Antibody edits against a KH domain-containing protein

The target is a KH domain-containing protein from an Elusimicrobiota bacterium; the sequence may be just one domain. The site spans a helical surface and neighboring strands, mixing hydrophobic and charged side chains.

Target sequence: MNDLISYMISSILGDKNDVNITLVENENELRVQINASSSSKSKLIGRDGKVINSMREYLRAISKKFNKRVYIEINEN

Starting antibody Fv: VH: EVKLLESGGGLVKPGGSLKLSCTASGITIGFYGMSWVRQIPEKRLEWVASIDFLEDTYYPDSVAGRFTISRDNVRNILYLQMSSLRSEDTALYYCARGLAAKYWGQGTLVTVSS VL: DIVMTQAAFSNPVTLGTSASISCRSTKSVLTSLGFQELYWYLQKPGQSPQLLIYQLSKRASGVPNRFSSSGSGTDFTLRISRVEAEDVGVYYCAQLHEGSLTFGGGTKLEIK

Structure prediction before any mutation:
Amino acid sequence: MNDLISYMISSILGDKNDVNITLVENENELRVQINASSSSKSKLIGRDGKVINSMREYLRAISKKFNKRVYIEINEN
Amino acid sequence: EVKLLESGGGLVKPGGSLKLSCTASGITIGFYGMSWVRQIPEKRLEWVASIDFLEDTYYPDSVAGRFTISRDNVRNILYLQMSSLRSEDTALYYCARGLAAKYWGQGTLVTVSS
Amino acid sequence: DIVMTQAAFSNPVTLGTSASISCRSTKSVLTSLGFQELYWYLQKPGQSPQLLIYQLSKRASGVPNRFSSSGSGTDFTLRISRVEAEDVGVYYCAQLHEGSLTFGGGTKLEIK
């Protein structure tokens, strides 16, 4: 589960060296912590917001499928 | 240079409606949770609405069913639609970044009075 | 319902000495994931509130290390060593629980 979510976020970003993704979960909650440089945060937005919207829809689907509350924290290194 | 600028406050009669806006610069609000917090001058802070990254919304019982938080992620604007306003809703309304209000705007004053 | 309780006033302090501000919650701030969702804010006169402490003990960016927070479960203390004139204001604690944010009533720090 955590490996798949990390893989999807890394695939969306396309650049792995300055992005750190930490996942903490139990049966009811998932907390996603992303640390990235300023340039990598721009990649998280993507052109016309397509990247951030794809990430939002993916995590919403995870929340519904597993009935988990999902919290996202995005920080700059 | 995160800047949150609230607008739309004013004088309104009980039972009326008002829509507040918060224009953000220096951040993309779609990345974060966002909140509205109000304060009666020189008195306590009270959280009144939040919207998270997934667009789920949260309200305390004191405003549930009367207030609606929303946002336009393209224009980078957060909203608070207030209806069925009461005198107890008179306060300075702050826009804040995060579900825990990590950065705060300057506030916009709402006065509900006969 | 979650209630966060603070005294309305601290004991007045002399500049350069330490102050403590207490906060009590009816519900533990410890989440099932092990995070402690307690927050401290300062509102200086005429200003918007500003975050001082997040997740019980972590200082927000730019907050000097003379501010510290400790506590457990339901009882918390913000400590300010070497109080400065700029520290005057109202200190609020708050708890984040399942999307809801609950503030304490605020404690006014006064200088002798």
């Amino acid at each position: 589960m955590n490996d798949l979510i990390s893989y999807m976020i890394s695939s969306i970003l396309g650049d792995k060296n300055d992005v750190n993704i930490t996942l903490v979960e139990n049966e009811n909650e998932l907390r996603v912590q992303i640390n990235a440089s300023s340039s990598s945060k721009s990649k998280l937005i993507g052109r016309d917001g397509k990247v951030i919207n794809s990430m939002r829809e993916y995590l919403r689907a995870i929340s519904k499928k597993f009935n988990k509350r999902v919290y996202i924290e995005i920080n700059e290194n | 240079e995160v800047k949150l600028l609230e607008s739309g406050g004013g004088l309104v009669k009980p039972g009326g409606s008002l829509k507040l806006s918060c224009t953000a610069s220096g951040i993309t609000i779609g990345f974060y949770g966002m909140s509205w917090v109000r304060q009666i001058p020189e008195k306590r802070l009270e959280w009144v609405a939040s919207i998270d990254f997934l667009e789920d919304t949260y309200y305390p019982d004191s405003v549930a069913g009367r207030f609606t938080i929303s946002r336009d992620n393209v224009r980078n604007i957060l909203y608070l639609q207030m209806s069925s306003l009461r005198s107890e809703d008179t306060a300075l309304y702050y826009c804040a970044r995060g579900l825990a209000a990590k950065y705060w705007g300057q506030g916009t004053l709402v006065t509900v009075s006969s | 319902d979650i209630v966060m309780t603070q005294a309305a006033f601290s004991n007045p302090v002399t500049l350069g000495t330490s102050a403590s501000i207490s906060c009590r919650s009816t519900k533990s701030v410890l989440t099932s994931l092990g995070f402690q969702e307690l927050y401290w804010y300062l509102q200086k006169p005429g200003q918007s509130p500003q975050l001082l402490i997040y997740q019980l003990s972590k200082r927000a960016s730019g907050v000097p290390n003379r501010f510290s927070s400790s506590g457990s479960g339901t009882d918390f203390t913000l400590r300010i060593s070497r109080v400065e004139a700029e520290d005057v204001g109202v200190y609020y604690c708050a708890q984040l629980h399942e999307g809801s944010l609950t503030f304490g009533g605020g404690t006014k720090l006064e200088i002798k």

Binder residues carry H: or L: for the heavy or light chain, and unprefixed residues are the target's. Numbering is sequential along each chain. All structures and binding effects here are computed, not measured. Each round edits the reference, the best design so far.

Round 1. L:L33I, in CDR-L1, is predicted to impair binding. The leucine lies against V24, E25, N26 and E29, whereas the variant has no reliable pose. Isoleucine is equally hydrophobic but branches nearer the backbone, so shape may matter here.

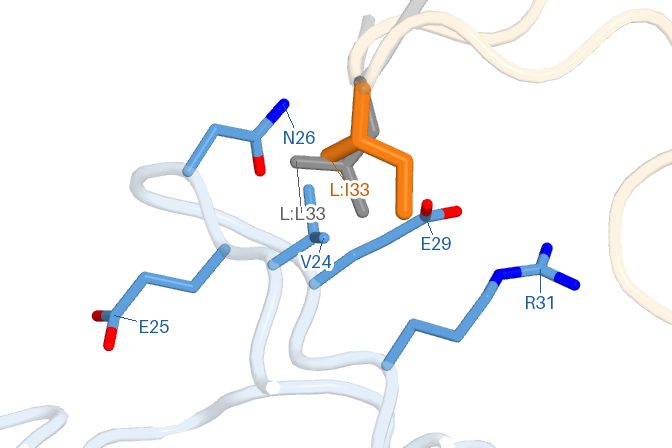
L:L33I beside V24, E25, N26 and E29, with the old side chain gray, the new one orange and target residues blue. Throughout, dashed lines are the polar contacts of just the one model drawn; a bond that most other predictions lack is treated as absent in the text.

Round 2. With H:L54W, in CDR-H2, computed binding goes down. The leucine rests on L59, R60 and V70 and makes a backbone hydrogen bond to R60. Tryptophan may be too large for this space, though the variant's placement is uncertain.

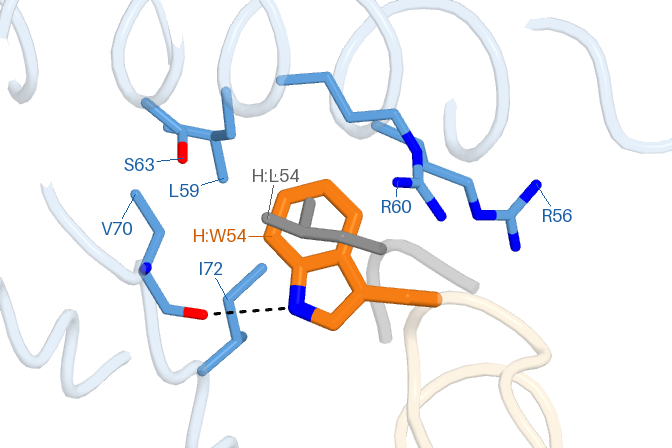
H:L54W near L59, R60 and V70.

Round 3. Next door, H:F53W decreases predicted affinity. The phenylalanine fits against I52, R56 and I72, with a backbone hydrogen bond to R56. No dependable structure emerges for the variant, so crowding by the larger ring is only an inference.

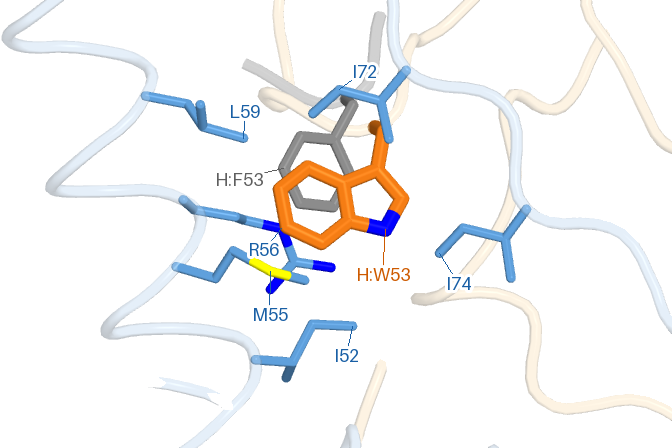
H:F53W among I52, R56 and I72.

Round 4. H:Y58N and H:L99W together are predicted to impair binding. In the reference, H:Y58 of CDR-H2 grazes R69 and H:L99 of CDR-H3 leans on Y71. The variant cannot be placed confidently, and the two effects cannot be separated.

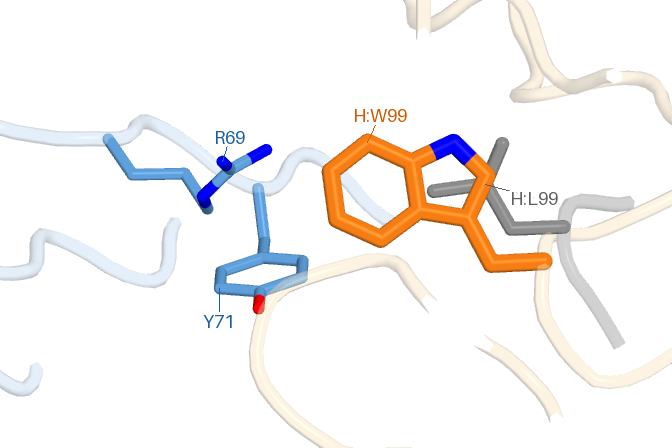
H:L99W near R69 and Y71.

Round 5. L:E37Y, in CDR-L1, sends computed binding sharply down. The glutamate forms a salt bridge with R31, which neutral tyrosine cannot replace. Lost charge pairing and added bulk are both plausible causes, but the new pose is unresolved.

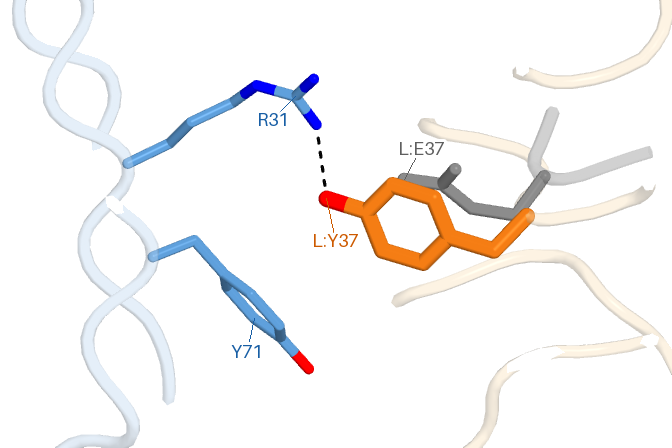
L:E37Y near R31 and Y71.

Round 6. H:T57A, in CDR-H2, leaves predicted affinity about the same. Neither side chain touches the target consistently. The salt bridge from H:K102 to E73 disappears, suggesting that it contributes little. The starting design remains the reference.

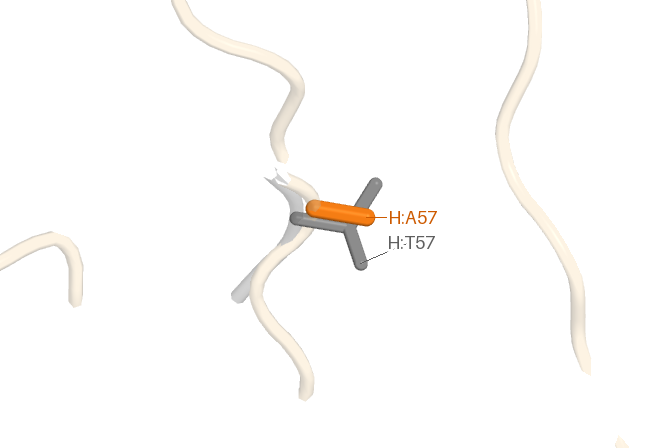
H:T57A, with no target residue close enough to draw.

Round 7. H:Y32H, in CDR-H1, is predicted to improve binding. Tyrosine only brushes K41 and I74, while the smaller, polar histidine hydrogen-bonds to E76 in a target loop. H:T28 and H:F31 also reach E76, and H:F53 gains I74. These gains appear to outweigh lost packing of H:T28 on I45 and H:L99 on Y71. The edit joins the reference.

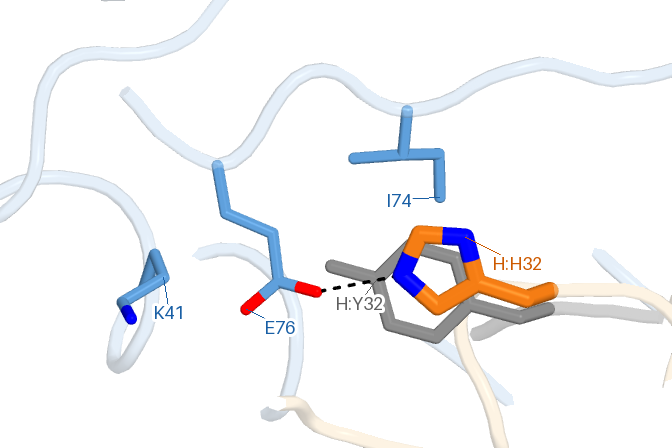
H:Y32H near K41, I74 and E76.

Round 8. With L:G99F, in CDR-L3, computed binding is essentially unchanged. Glycine has no steady partner, whereas the new ring lies against R69 and Y71, and H:L54 picks up R56. Extra contact need not bring a predicted gain, and the edit is dropped.

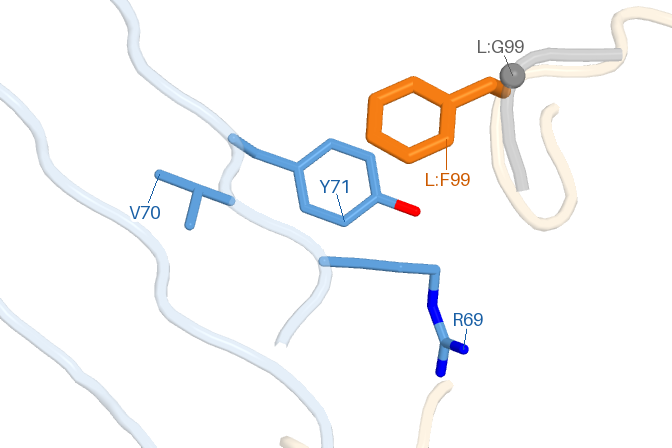
L:G99F beside R69, V70 and Y71.

Round 9. Predicted affinity increases with H:D56E and L:T31S together. In CDR-H2, the aspartate's salt bridge with R60 gives way to a glancing glutamate contact. In CDR-L1, serine keeps threonine's hydrogen bond to E29. H:K102 again loses E73. The contacts do not explain the gain, and neither edit can be credited alone. Both enter the reference.

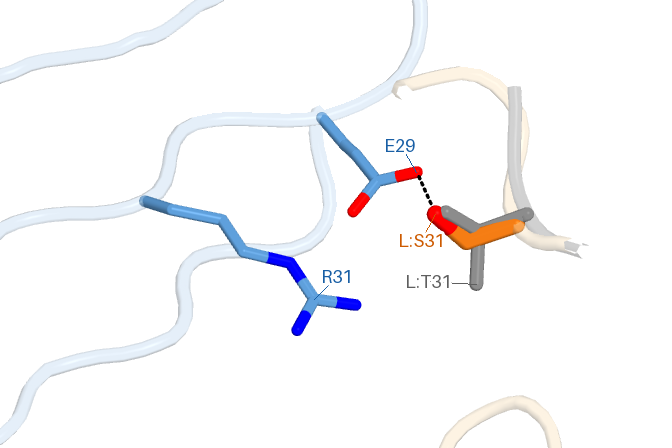
L:T31S near E29 and R31.

Round 10. L:S31Y is predicted to impair binding severely. The serine's hydrogen bond to E29 vanishes, and tyrosine finds no lasting partner. L:S32 also loses its backbone bonds to N26 and E29, and H:L54 its packing on R60. Serine and threonine both bond to E29, so a short hydroxyl side chain seems to suit this spot.

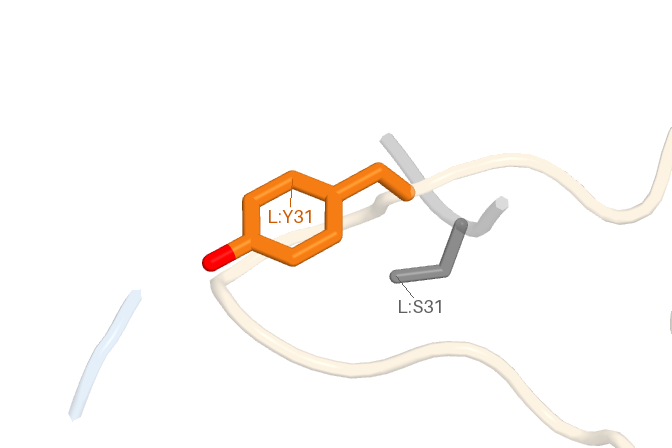
L:S31Y, with the old binder laid onto the new pose and no target residue close enough to draw.

Round 11. H:F31N, in CDR-H1, greatly decreases predicted affinity. Phenylalanine covers K41, L44, I45, I52, I74 and E76; asparagine merely skims I45, I52, R56 and I74. A small polar group probably leaves this largely hydrophobic patch unfilled. The salt bridge from H:E55 to R56 and two CDR-L1 bonds to E29 also go.

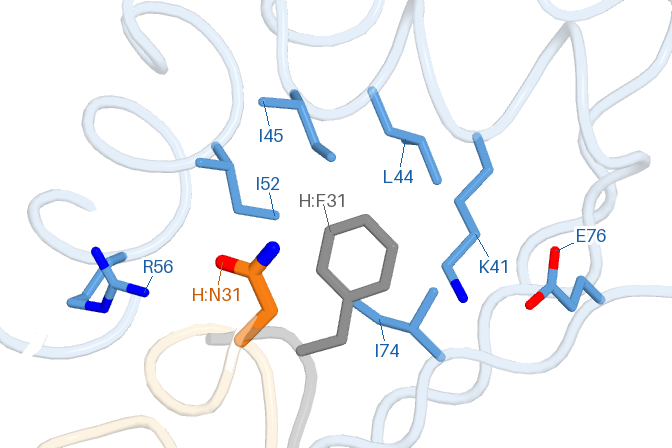
H:F31N among L44, I45, I52 and I74.

Round 12. Computed binding goes down steeply with L:S32R, in CDR-L1. The serine bonds to N26 and E29 through both backbone and side chain. Arginine might pair with E29 in principle, but its length may disrupt this close network. The variant's pose is too uncertain to tell.

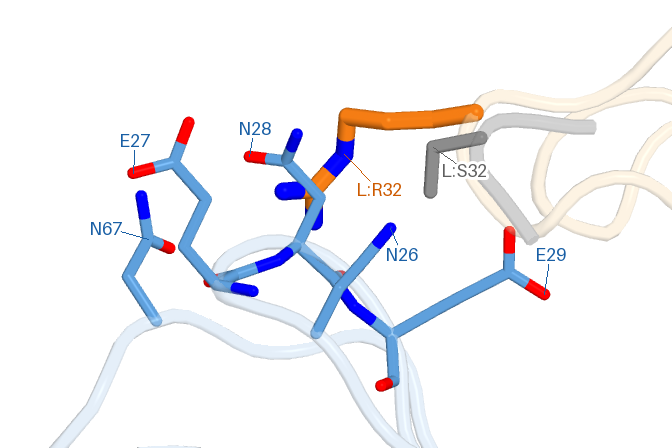
L:S32R near N26 and E29, with the variant laid onto the earlier design's pose.

Round 13. H:F31Y is predicted to impair binding markedly. Tyrosine keeps four of phenylalanine's packing partners, K41, I45, I52 and I74, and adds a hydrogen bond to the K41 backbone, but loses L44 and E76. H:E55 also loses R56, and L:S31 loses E29. Accommodating the hydroxyl may shift the ring and the wider interface.

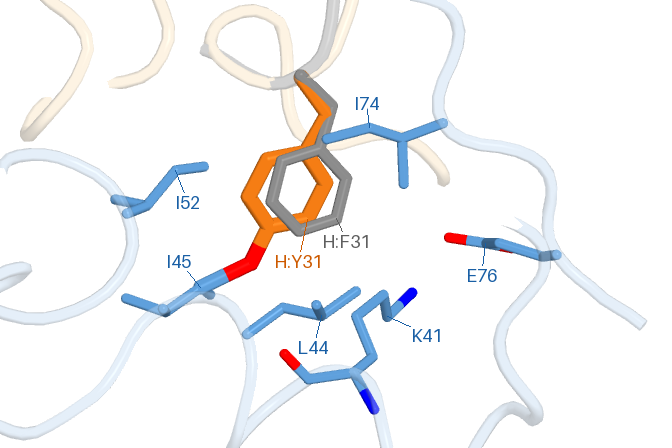
H:F31Y among K41, L44, I45 and I74.

Round 14. With H:G30N, in CDR-H1, computed binding goes up. Glycine offers only a backbone hydrogen bond to R56. Asparagine retains it, adds a side-chain bond to R56 and settles against I52, while H:K102 regains E73. The amide likely helps by accepting a bond from arginine without disturbing the existing one. This becomes the reference.

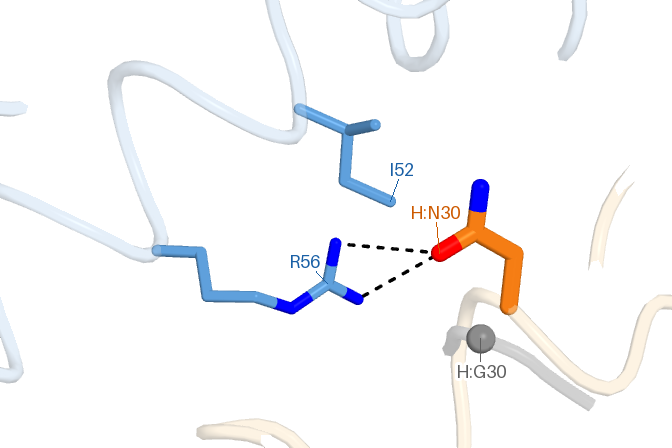
H:G30N beside I52 and R56.

Round 15. Pairing H:F31I with H:Y58H decreases predicted affinity. Isoleucine stays on the hydrophobic patch but misses L44 and E76, and histidine lacks the hydrogen bond that H:Y58 now makes to R69. H:T28 trades its E76 bonds for packing on I45, and H:N30 leaves I52. Either edit could be responsible.

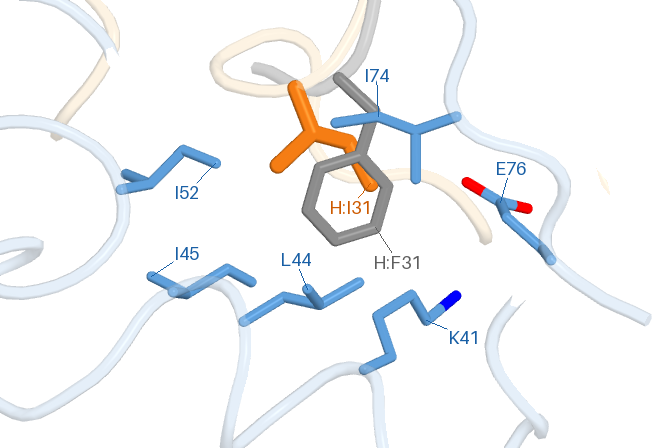
H:F31I among L44, I45, I52 and I74.

Round 16. H:L54V brings a large fall in computed binding. The shorter valine touches L59 and R60 but loses leucine's V70 contact and backbone bond to R60. H:T28 and H:F31 also let go of E76, and a new salt bridge from H:E55 to R60 does not compensate. With tryptophan also disfavored, the space seems matched to leucine's size and shape.

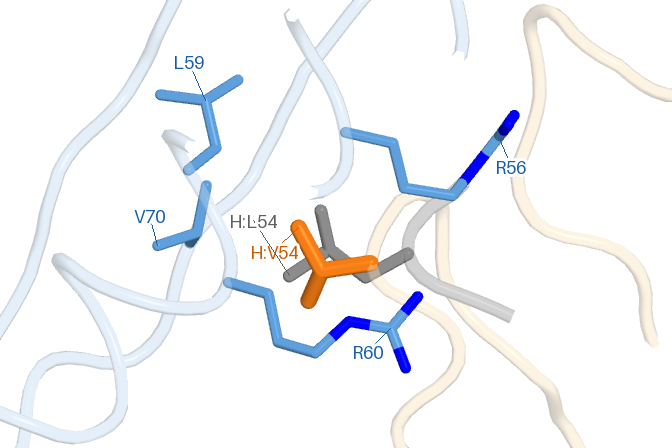
H:L54V near L59, R60 and V70.

Round 17. H:L54M with L:L33F is predicted to impair binding strongly. Methionine contacts R56, L59, R60 and I72, without leucine's V70 contact or backbone bond to R60. Phenylalanine exchanges E25 and N26 for L30, R31 and Y71, and L:S31, L:S32 and L:F33 all lack former bonds to E29. Broader packing may come at the expense of hydrogen bonds, though neither edit is isolated.

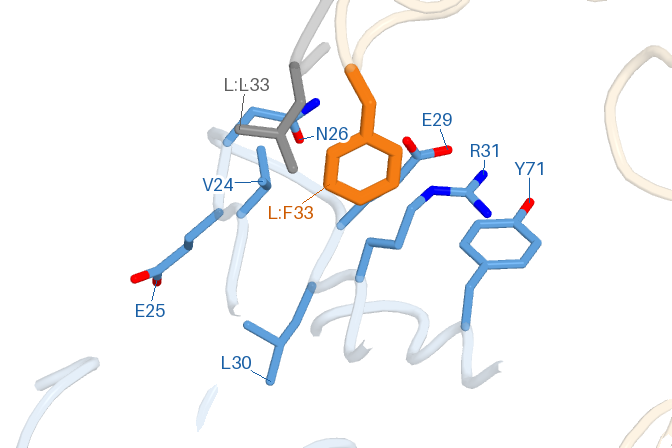
L:L33F near V24, E29, R31 and Y71.

Round 18. Predicted affinity decreases with L:F35W, in CDR-L1. Both rings lie against R31, so the larger one gains no partner, while the distant H:L54 loses L59. A shift of the whole binder is possible, but the local contacts offer no explanation.

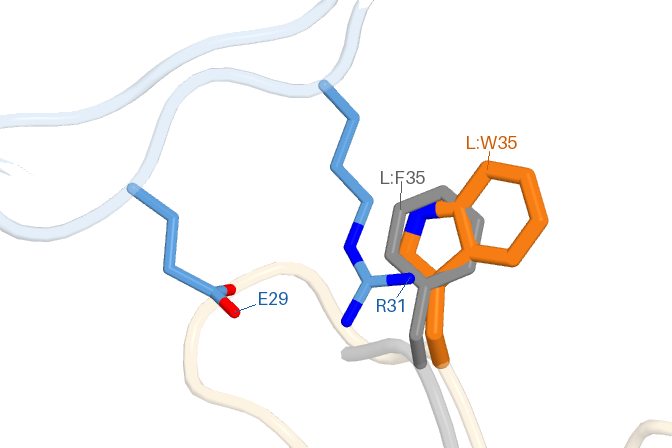
L:F35W beside E29 and R31.

The best design overall is the round 14 reference, carrying H:G30N, H:Y32H, H:D56E and L:T31S. Its predicted binding is far better than the start's, and its interface is modelled with confidence.

Final design: VH: EVKLLESGGGLVKPGGSLKLSCTASGITINFHGMSWVRQIPEKRLEWVASIDFLEETYYPDSVAGRFTISRDNVRNILYLQMSSLRSEDTALYYCARGLAAKYWGQGTLVTVSS VL: DIVMTQAAFSNPVTLGTSASISCRSTKSVLSSLGFQELYWYLQKPGQSPQLLIYQLSKRASGVPNRFSSSGSGTDFTLRISRVEAEDVGVYYCAQLHEGSLTFGGGTKLEIK

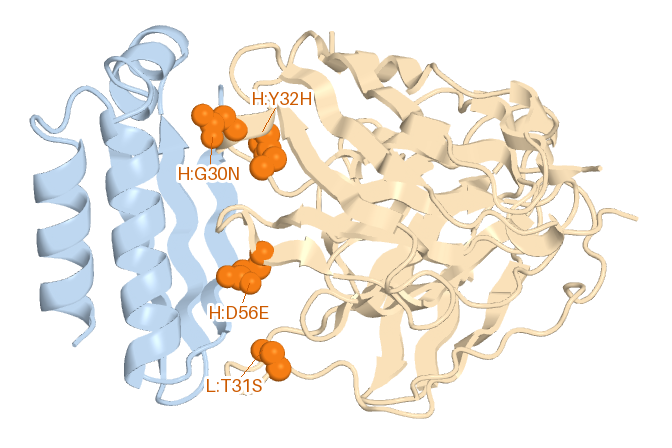
The final complex, with the target pale blue, the binder pale orange and side chains that differ from the start as orange spheres.

On the helical side, the predictions favor closely fitted hydrophobic residues: H:F31 over L44, I45, I52 and I74, H:F53 against I52, M55, R56 and I72, and H:L54 on L59 and V70. Around them, they favor compact polar groups, with H:N30 bonding to R56 and H:H32 to E76.

On the strand side, they favor small hydroxyl residues at L:S31 and L:S32 for the bonds to E29 and N26, leucine at L:L33, and an acidic L:E37 opposite R31, with L:F35 alongside. The salt bridges to E73 and R60 look less essential, since the round 9 gain comes without either.

The predictions argue against enlarging the fitted side chains, shortening H:L54, adding polarity at H:F31, or putting bulky residues in place of the two CDR-L1 serines.